A tyrosine on a loop of phosphoglycolate phosphatase is the landmark of this site, which also takes in a neighboring helical patch. A 91-residue minibinder meets both regions with two helices.

Target: MNKIKAIIFDLDGTIANTLPLCIEAFRQSVEPLTNKPISDHEIIATFGPSEEGTIMALAPDHYEQGLASYLSHYEDLHDMCLEPFEGIIDLLTLLKNKGIRIAMVTGKGKLSTEISLRKFGIKHFFEMIETGHQYGPRKPDGIQAVIDYLKPLDKTEMIYVGDVPSDITASHSVGIPIVAAAWASTTNPDKLLELKPDFLFHTIQDFTTWLQHNI

Starting binder: GKSPREKRKEELRREIERLYIEAGDFAEAKIREFEENGKDLEDLAEYVEAYYREFYLLVKRANEIFDATGDPEKGVRFLEKGLEELLEKFR

Backbone model:
């Protein structure tokens, strides 16, 4: 492994425990519009596109109202997730002090990403932020955009850090090393290992220790 | 006032939005079908993600066709045919 000079982070489940927040904001937006209860599993099954895609899948007849309601609830409910995972801010600070370049590629929509980064006070760490798209997932496209932005850094000097299977497949498709972030309670480490990430860590502390020997 | 090219781009955007609603209706129906049949939720999530990835790529290509030709109808016809094929693939 060459020395790492840039790190690209996912947000939900990697930087912060925001998945429960997303799910609750979706439920509170959609259930009043459809007059039907929806399960966590039904909501999660729509993930891939940004929040627009989830609203379109769950409440297409109420799309504009559902999306506006989702963003309002996301903002109002953010007290469910006051801070990033313990150790993340220290890690980002360490990386910044070492001159390591930091970017974000998330499936989250632009507006909800801005809400969370503002609430956490961490936007200033990321020199580039690529967000999701209403029509479908674009993590490979977002990672490639960061790679292009960081030229002439080589792909072997970068890592992507993400917590779900699509993070691994996206990284493989663009040819950069992938660290599977298996520290959120929502992760399935066995499923992640099946996809053969380059590295997997169960704790942010272990990831940080490893990273300090590779920067 | 919007320029003539901006008006043609807006026409493409409106047609993409219409087809996106159709794509969403299909996804909603598939989610309900999976729920009724008791299928594994992880399999459904992988299915829906793959479905929308292909739709995203179709929309991206439709916009590239407009950028190259200035003709929103060519972009729309491409997307309409692509969506028809996508729905058949994911039936």
């Amino acid at each position: 492994m060459n020395k790492i000079k840039a790190i690209i982070f996912d947000l939900d489940g990697t930087i912060a425990n925001t998945l429960p927040l997303c799910i609750e904001a979706f439920r509170q937006s959609v259930e009043p519009l459809t007059n039907k209860p929806i399960s966590d599993h039904e909501i999660i099954a729509t993930f891939g596109p940004s929040e627009e895609g989830t609203i379109m899948a769950l409440a297409p007849d109420h799309y504009e109202q559902g999306l506006a309601s989702y963003l309002s609830h996301y903002e109002d409910l953010h007290d469910m997730c006051l801070e990033p995972f313990e150790g993340i801010i220290d890690l980002l600070t360490l990386l910044k002090n070492k001159g390591i370049r930091i970017a974000m590629v998330t499936g989250k929509g632009k507006l909800s990403t801005e809400i969370s980064l503002r609430k956490f006070g961490i936007k200033h760490f990321f020199e580039m932020i690529e967000t999701g798209h209403q029509y479908g997932p674009r993590k490979p496209d977002g990672i490639q955009a960061v790679i292009d932005y960081l030229k002439p850094l080589d792909k072997t000097e970068m890592i992507y850090v993400g917590d779900v299977p699509s993070d691994i497949t996206a990284s493989h498709s663009v040819g950069i090393p992938i660290v599977a972030a298996a520290w959120a309670s929502t992760t399935n480490p066995d499923k992640l290992l099946e996809l053969k990430p380059d590295f997997l860590f169960h704790t942010i502390q272990d990831f940080t220790t490893w990273l300090q020997h590779n920067i | 006032g919007k320029s003539p090219r901006e008006k043609r781009k807006e026409e493409l955007r409106r047609e993409i939005e219409r087809l996106y609603i159709e794509a969403g209706d299909f996804a909603e129906a598939k989610i309900r079908e999976f729920e009724e049949n008791g299928k594994d939720l992880e399999d459904l999530a992988e299915y829906v993600e793959a479905y929308y990835r292909e739709f995203y790529l179709l929309v991206k290509r439709a916009n590239e066709i407009f950028d190259a030709t200035g003709d929103p109808e060519k972009g729309v016809r491409f997307l309409e045919k692509g969506l028809e094929e996508l729905l058949e693939k994911f039936r």

All structures and binding outcomes here are computed, and none is measured. Each mutant is made from the running best, initially the starting binder. Target residues are always labeled as such, like the landmark target Y135; all others belong to the binder.

## Mutant 1

With R53I/F55K, predicted binding goes down sharply. On helix 2, R53 hydrogen-bonds to the backbone of target P137 and pairs with target D141, while F55 lies against target Y135. The mutant cannot be placed reliably, but isoleucine lacks arginine's polar groups, and lysine probably replaces the aromatic contact poorly.

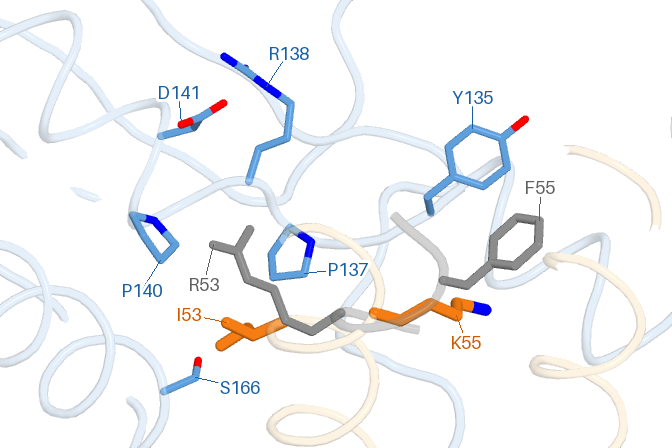
R53I/F55K is shown with old side chains gray, new ones orange, and target residues, including Y135, P137 and D141, blue. Only one of the repeated predictions is pictured each time, with dashes for its possible hydrogen bonds; the text counts only contacts that most of the models share.

## Mutant 2

The E35K/F55W variant is predicted to bind worse. On helix 1, K35 turns a like-charge encounter with target E42 into a salt bridge, and W55 still meets target Y135. However, Y56 loses its hydrogen bond to target R138, so the larger ring may disturb its neighbors.

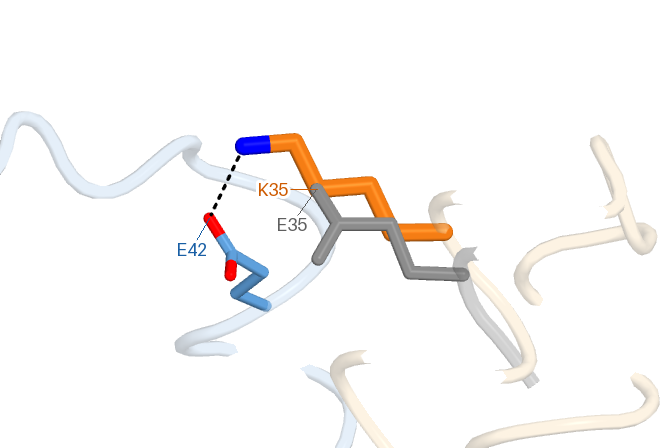
E35K is shown beside target E42.

## Mutant 3

For L44M/E49F, modelled binding is far weaker than that of the running best. On helix 2, L44 touches target A45 and E49 hydrogen-bonds to target S166. Phenylalanine cannot make that bond, a plausible cost, although the mutant's own contacts are uncertain.

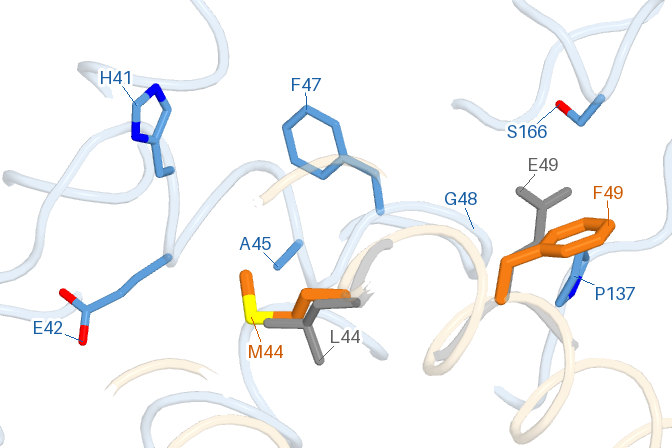
L44M/E49F is laid onto the earlier pose, near target A45, P137 and S166.

## Mutant 4

With E28D/A45M, computed binding falls steeply. E28 originally reaches target P60, while A45 only grazes target I44 and A45. No dependable complex emerges; methionine may crowd the target helix, or the shorter aspartate may lose its contact.

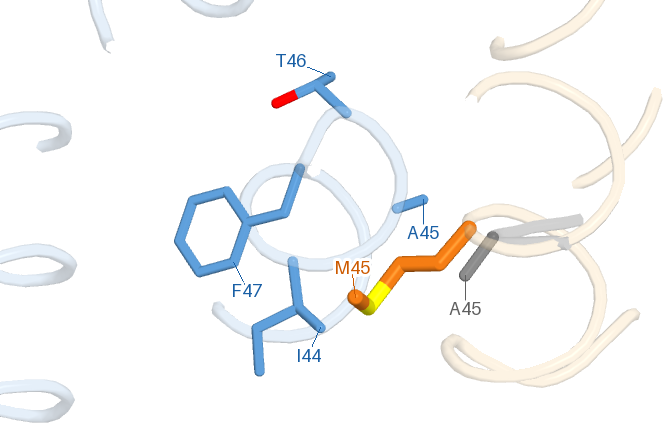
A45M is laid onto the earlier pose, near target I44, A45 and T46.

## Mutant 5

The E17L/Y56M variant is expected to bind much worse. E17 makes little contact, but Y56 lies against target H133, Y135, G136 and R138, hydrogen-bonding to the last. Losing its ring and hydroxyl is the likelier cause, though the new arrangement is unresolved.

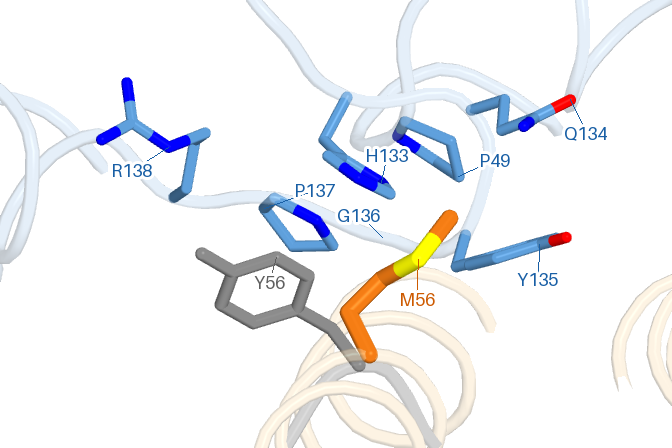
Y56M is laid onto the earlier pose, near target H133, Y135 and R138.

## Mutant 6

For E28I/R53W, predicted binding is far stronger than that of the running best. Position 28 exchanges target P60 for target T46. W53 gives up arginine's hydrogen bond and salt bridge but stays against target P137 and P140, and proline rings generally suit an aromatic face. Y20 also gains packing with target P49 and G53 while shedding some hydrogen bonds. Better nonpolar fit at either position may explain the gain, and both substitutions are carried forward.

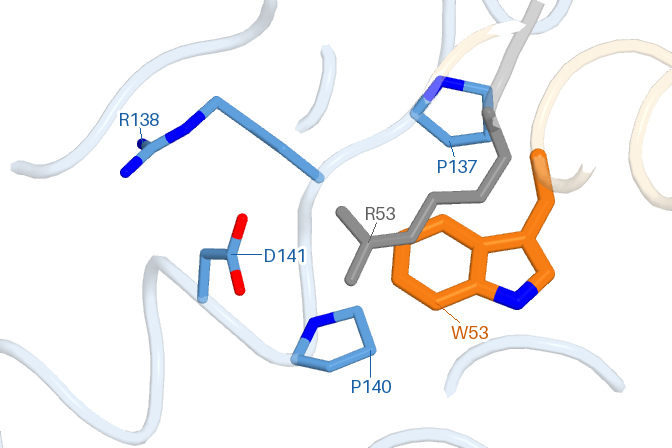
R53W is shown with target P137, P140 and D141.

## Mutant 7

With R13D/W53R, predicted binding goes down. R53 recovers its polar contacts, but position 13 loses its faint touch on target Y135, and I28 leaves target T46. This suggests that tryptophan suits the prolines better, though R13D may share responsibility.

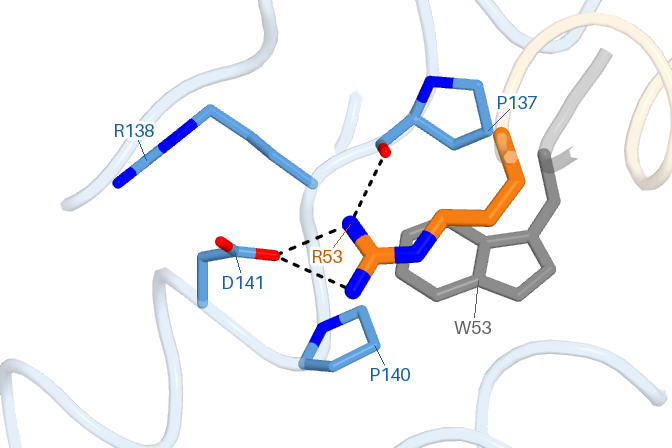
W53R is shown with target P137, P140 and D141.

## Mutant 8

The V48M/Y52G variant is modelled to bind far worse. In helix 2, V48 rests on target A45, and Y52 on target T46 and P49. The new geometry is uncertain, but glycine removes a broad contact surface and may loosen the helix.

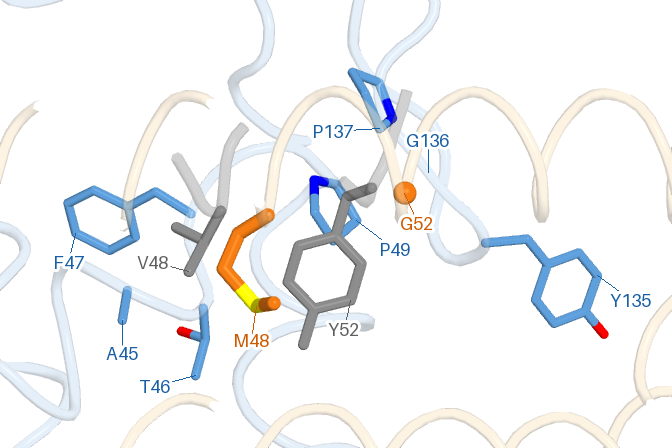
V48M/Y52G is shown with target A45, T46 and P49.

## Mutant 9

For E46Q/E49L, computed binding is much weaker than that of the running best. E46 pairs with target K191, while E49 touches target P137 and hydrogen-bonds to target S166. No trustworthy placement results, but removing both carboxylates plausibly undoes these polar links.

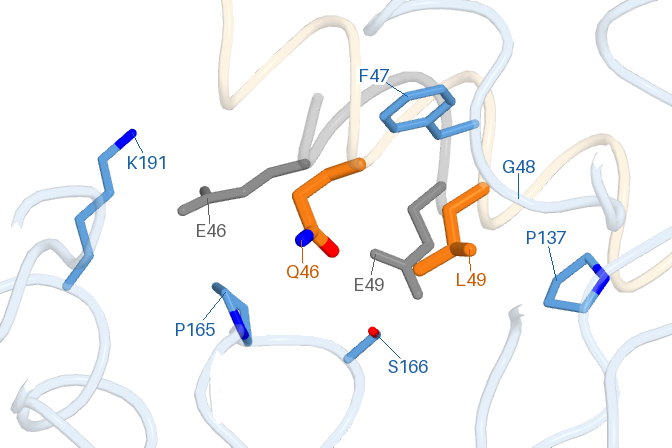
E46Q/E49L is shown with target P137, S166 and K191.

## Mutant 10

With I21W/I31F, expected binding drops greatly. On helix 1, I21 meets target M56 and P60, and I31 meets target H41, E42 and A45. The aromatic replacements may be too bulky, although no reliable structure confirms this.

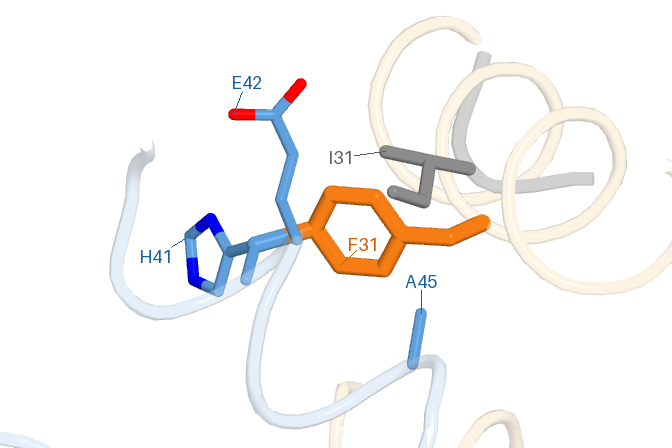
I31F is shown with target H41, E42 and A45.

## Mutant 11

The I16L/I31G variant is predicted to bind better. L16 keeps the contact with target Y135, whereas G31 only brushes the target. Meanwhile, E17 gains a backbone hydrogen bond with target Y135, and I28 reaches target E42 and A57. Less bulk at 31 may let helix 1 settle, or leucine may fit better at 16. Both substitutions are carried forward.

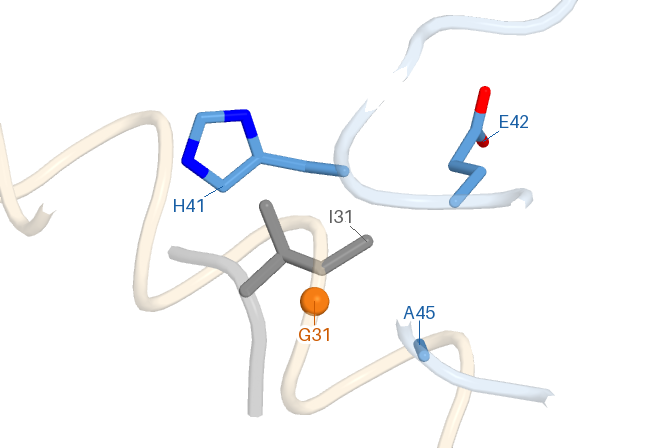
I31G is shown with target H41, E42 and A45.

## Mutant 12

For I21E/Y52Q, modelled binding is weaker than that of the running best. E21 abandons target M56 and P60, nonpolar partners ill suited to a charge. Q52 touches target G48 and hydrogen-bonds to the backbone of target A45, but loses tyrosine's contacts with target T46 and P49. The new bond apparently cannot repay the lost packing.

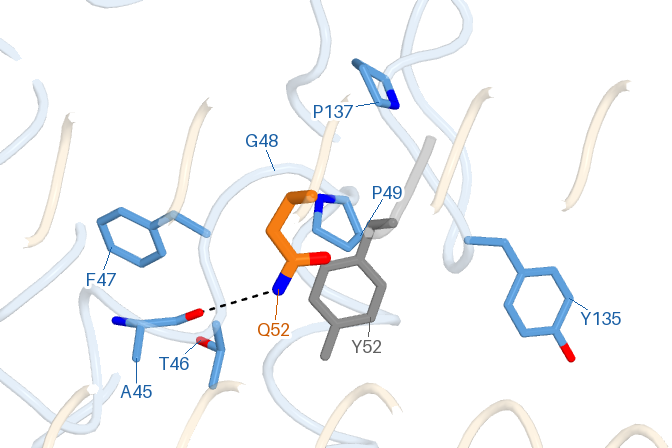
Y52Q is shown with target A45, T46, G48 and P49.

## Mutant 13

With E42L/E46Y, predicted binding stays about level. L42 gains contact with target T186, T187 and N188. Y46 trades the salt bridge to target K191 for packing there and a hydrogen bond to the backbone of target N188. Gains and losses seem to cancel, and the running best stands.

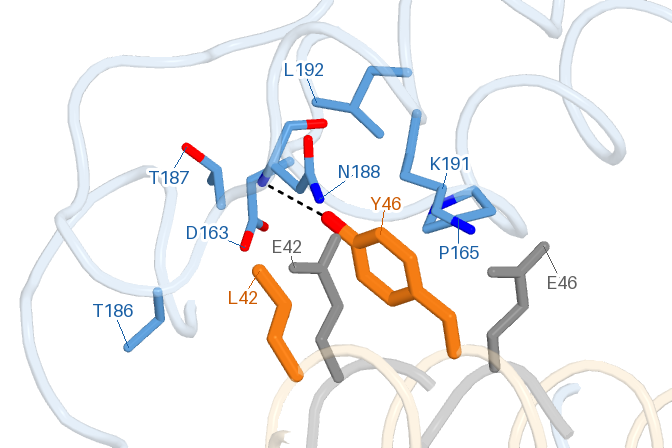
E42L/E46Y is shown with target T186, T187, N188 and K191.

## Mutant 14

The I28N/L41N variant is computed to bind worse. I28 nestles among target E42, T46, A57 and L58, a patch that N28 only skims. N41 keeps target I44 but loses target D40 and H41. Polar asparagine probably covers these surfaces less well.

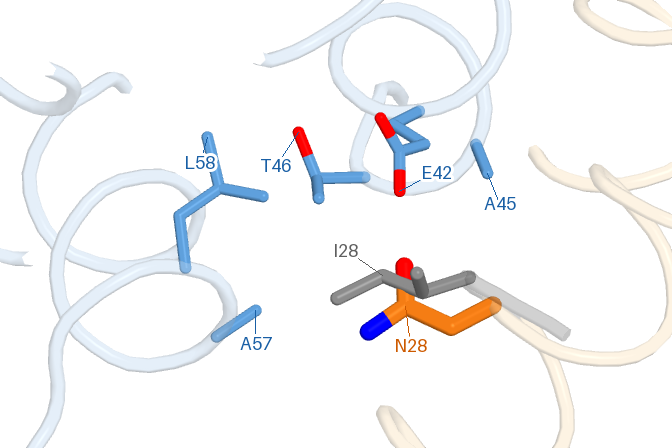
I28N is shown with target E42, T46, A57 and L58.

## Mutant 15

For D43Q/V59E, expected binding is weaker than that of the running best. Q43 loses the salt bridge to target K191. E59 gains one with target R138 but leaves target Y135, as do L16 and E17. The new charge pair appears insufficient compensation.

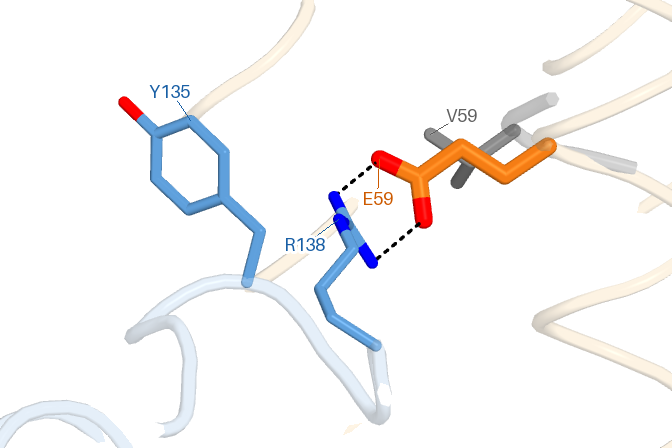
V59E is shown near target Y135 and R138, with the old binder laid onto the new pose.

## Mutant 16

With D40S/V59M, predicted binding is essentially unchanged. Loop position 40 remains at the fringe of target H41, and M59 preserves a nonpolar contact with target Y135. L16, E17 and F55 lose their contacts with that tyrosine, so the contacts do not fully explain the tie. Neither substitution is kept.

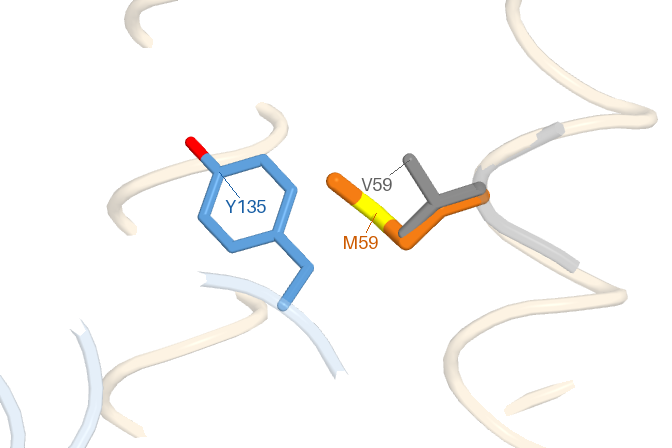
V59M is shown beside target Y135.

## What the target wants

The overall best carries I16L/E28I/I31G/R53W and is predicted to bind far better than the start, with a confidently modelled interface.

Final binder: GKSPREKRKEELRRELERLYIEAGDFAIAKGREFEENGKDLEDLAEYVEAYYWEFYLLVKRANEIFDATGDPEKGVRFLEKGLEELLEKFR

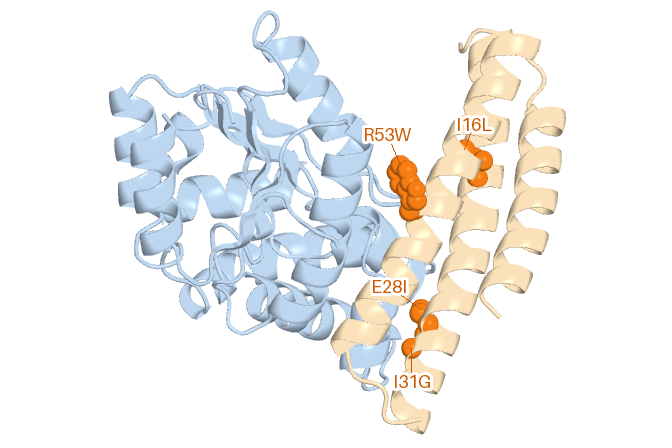
The final complex shows the target pale blue, the binder pale orange, and side chains that differ from the start as orange spheres.

The predictions favor nonpolar and aromatic side chains around target Y135, supplied by L16, Y20, F55, Y56 and V59, with W53 against target P137 and P140. Across the helical patch and its flanking loops, they favor aliphatic residues at 21, 28, 41, 44 and 48, tyrosine at 52, and little bulk at 31. Among polar links, they favor E49 beside target S166 and an acidic partner for target K191, although tyrosine at 46 is tolerated alongside L42.

They disfavor charges at 21, 55 and 59, nonpolar replacements for E49, loss of the rings at 52 and 56, and extra bulk near target A45. Because the substitutions come in pairs, each single-position preference is an inference. Overall, the predictions favor preserving close nonpolar packing over gaining a salt bridge at its expense.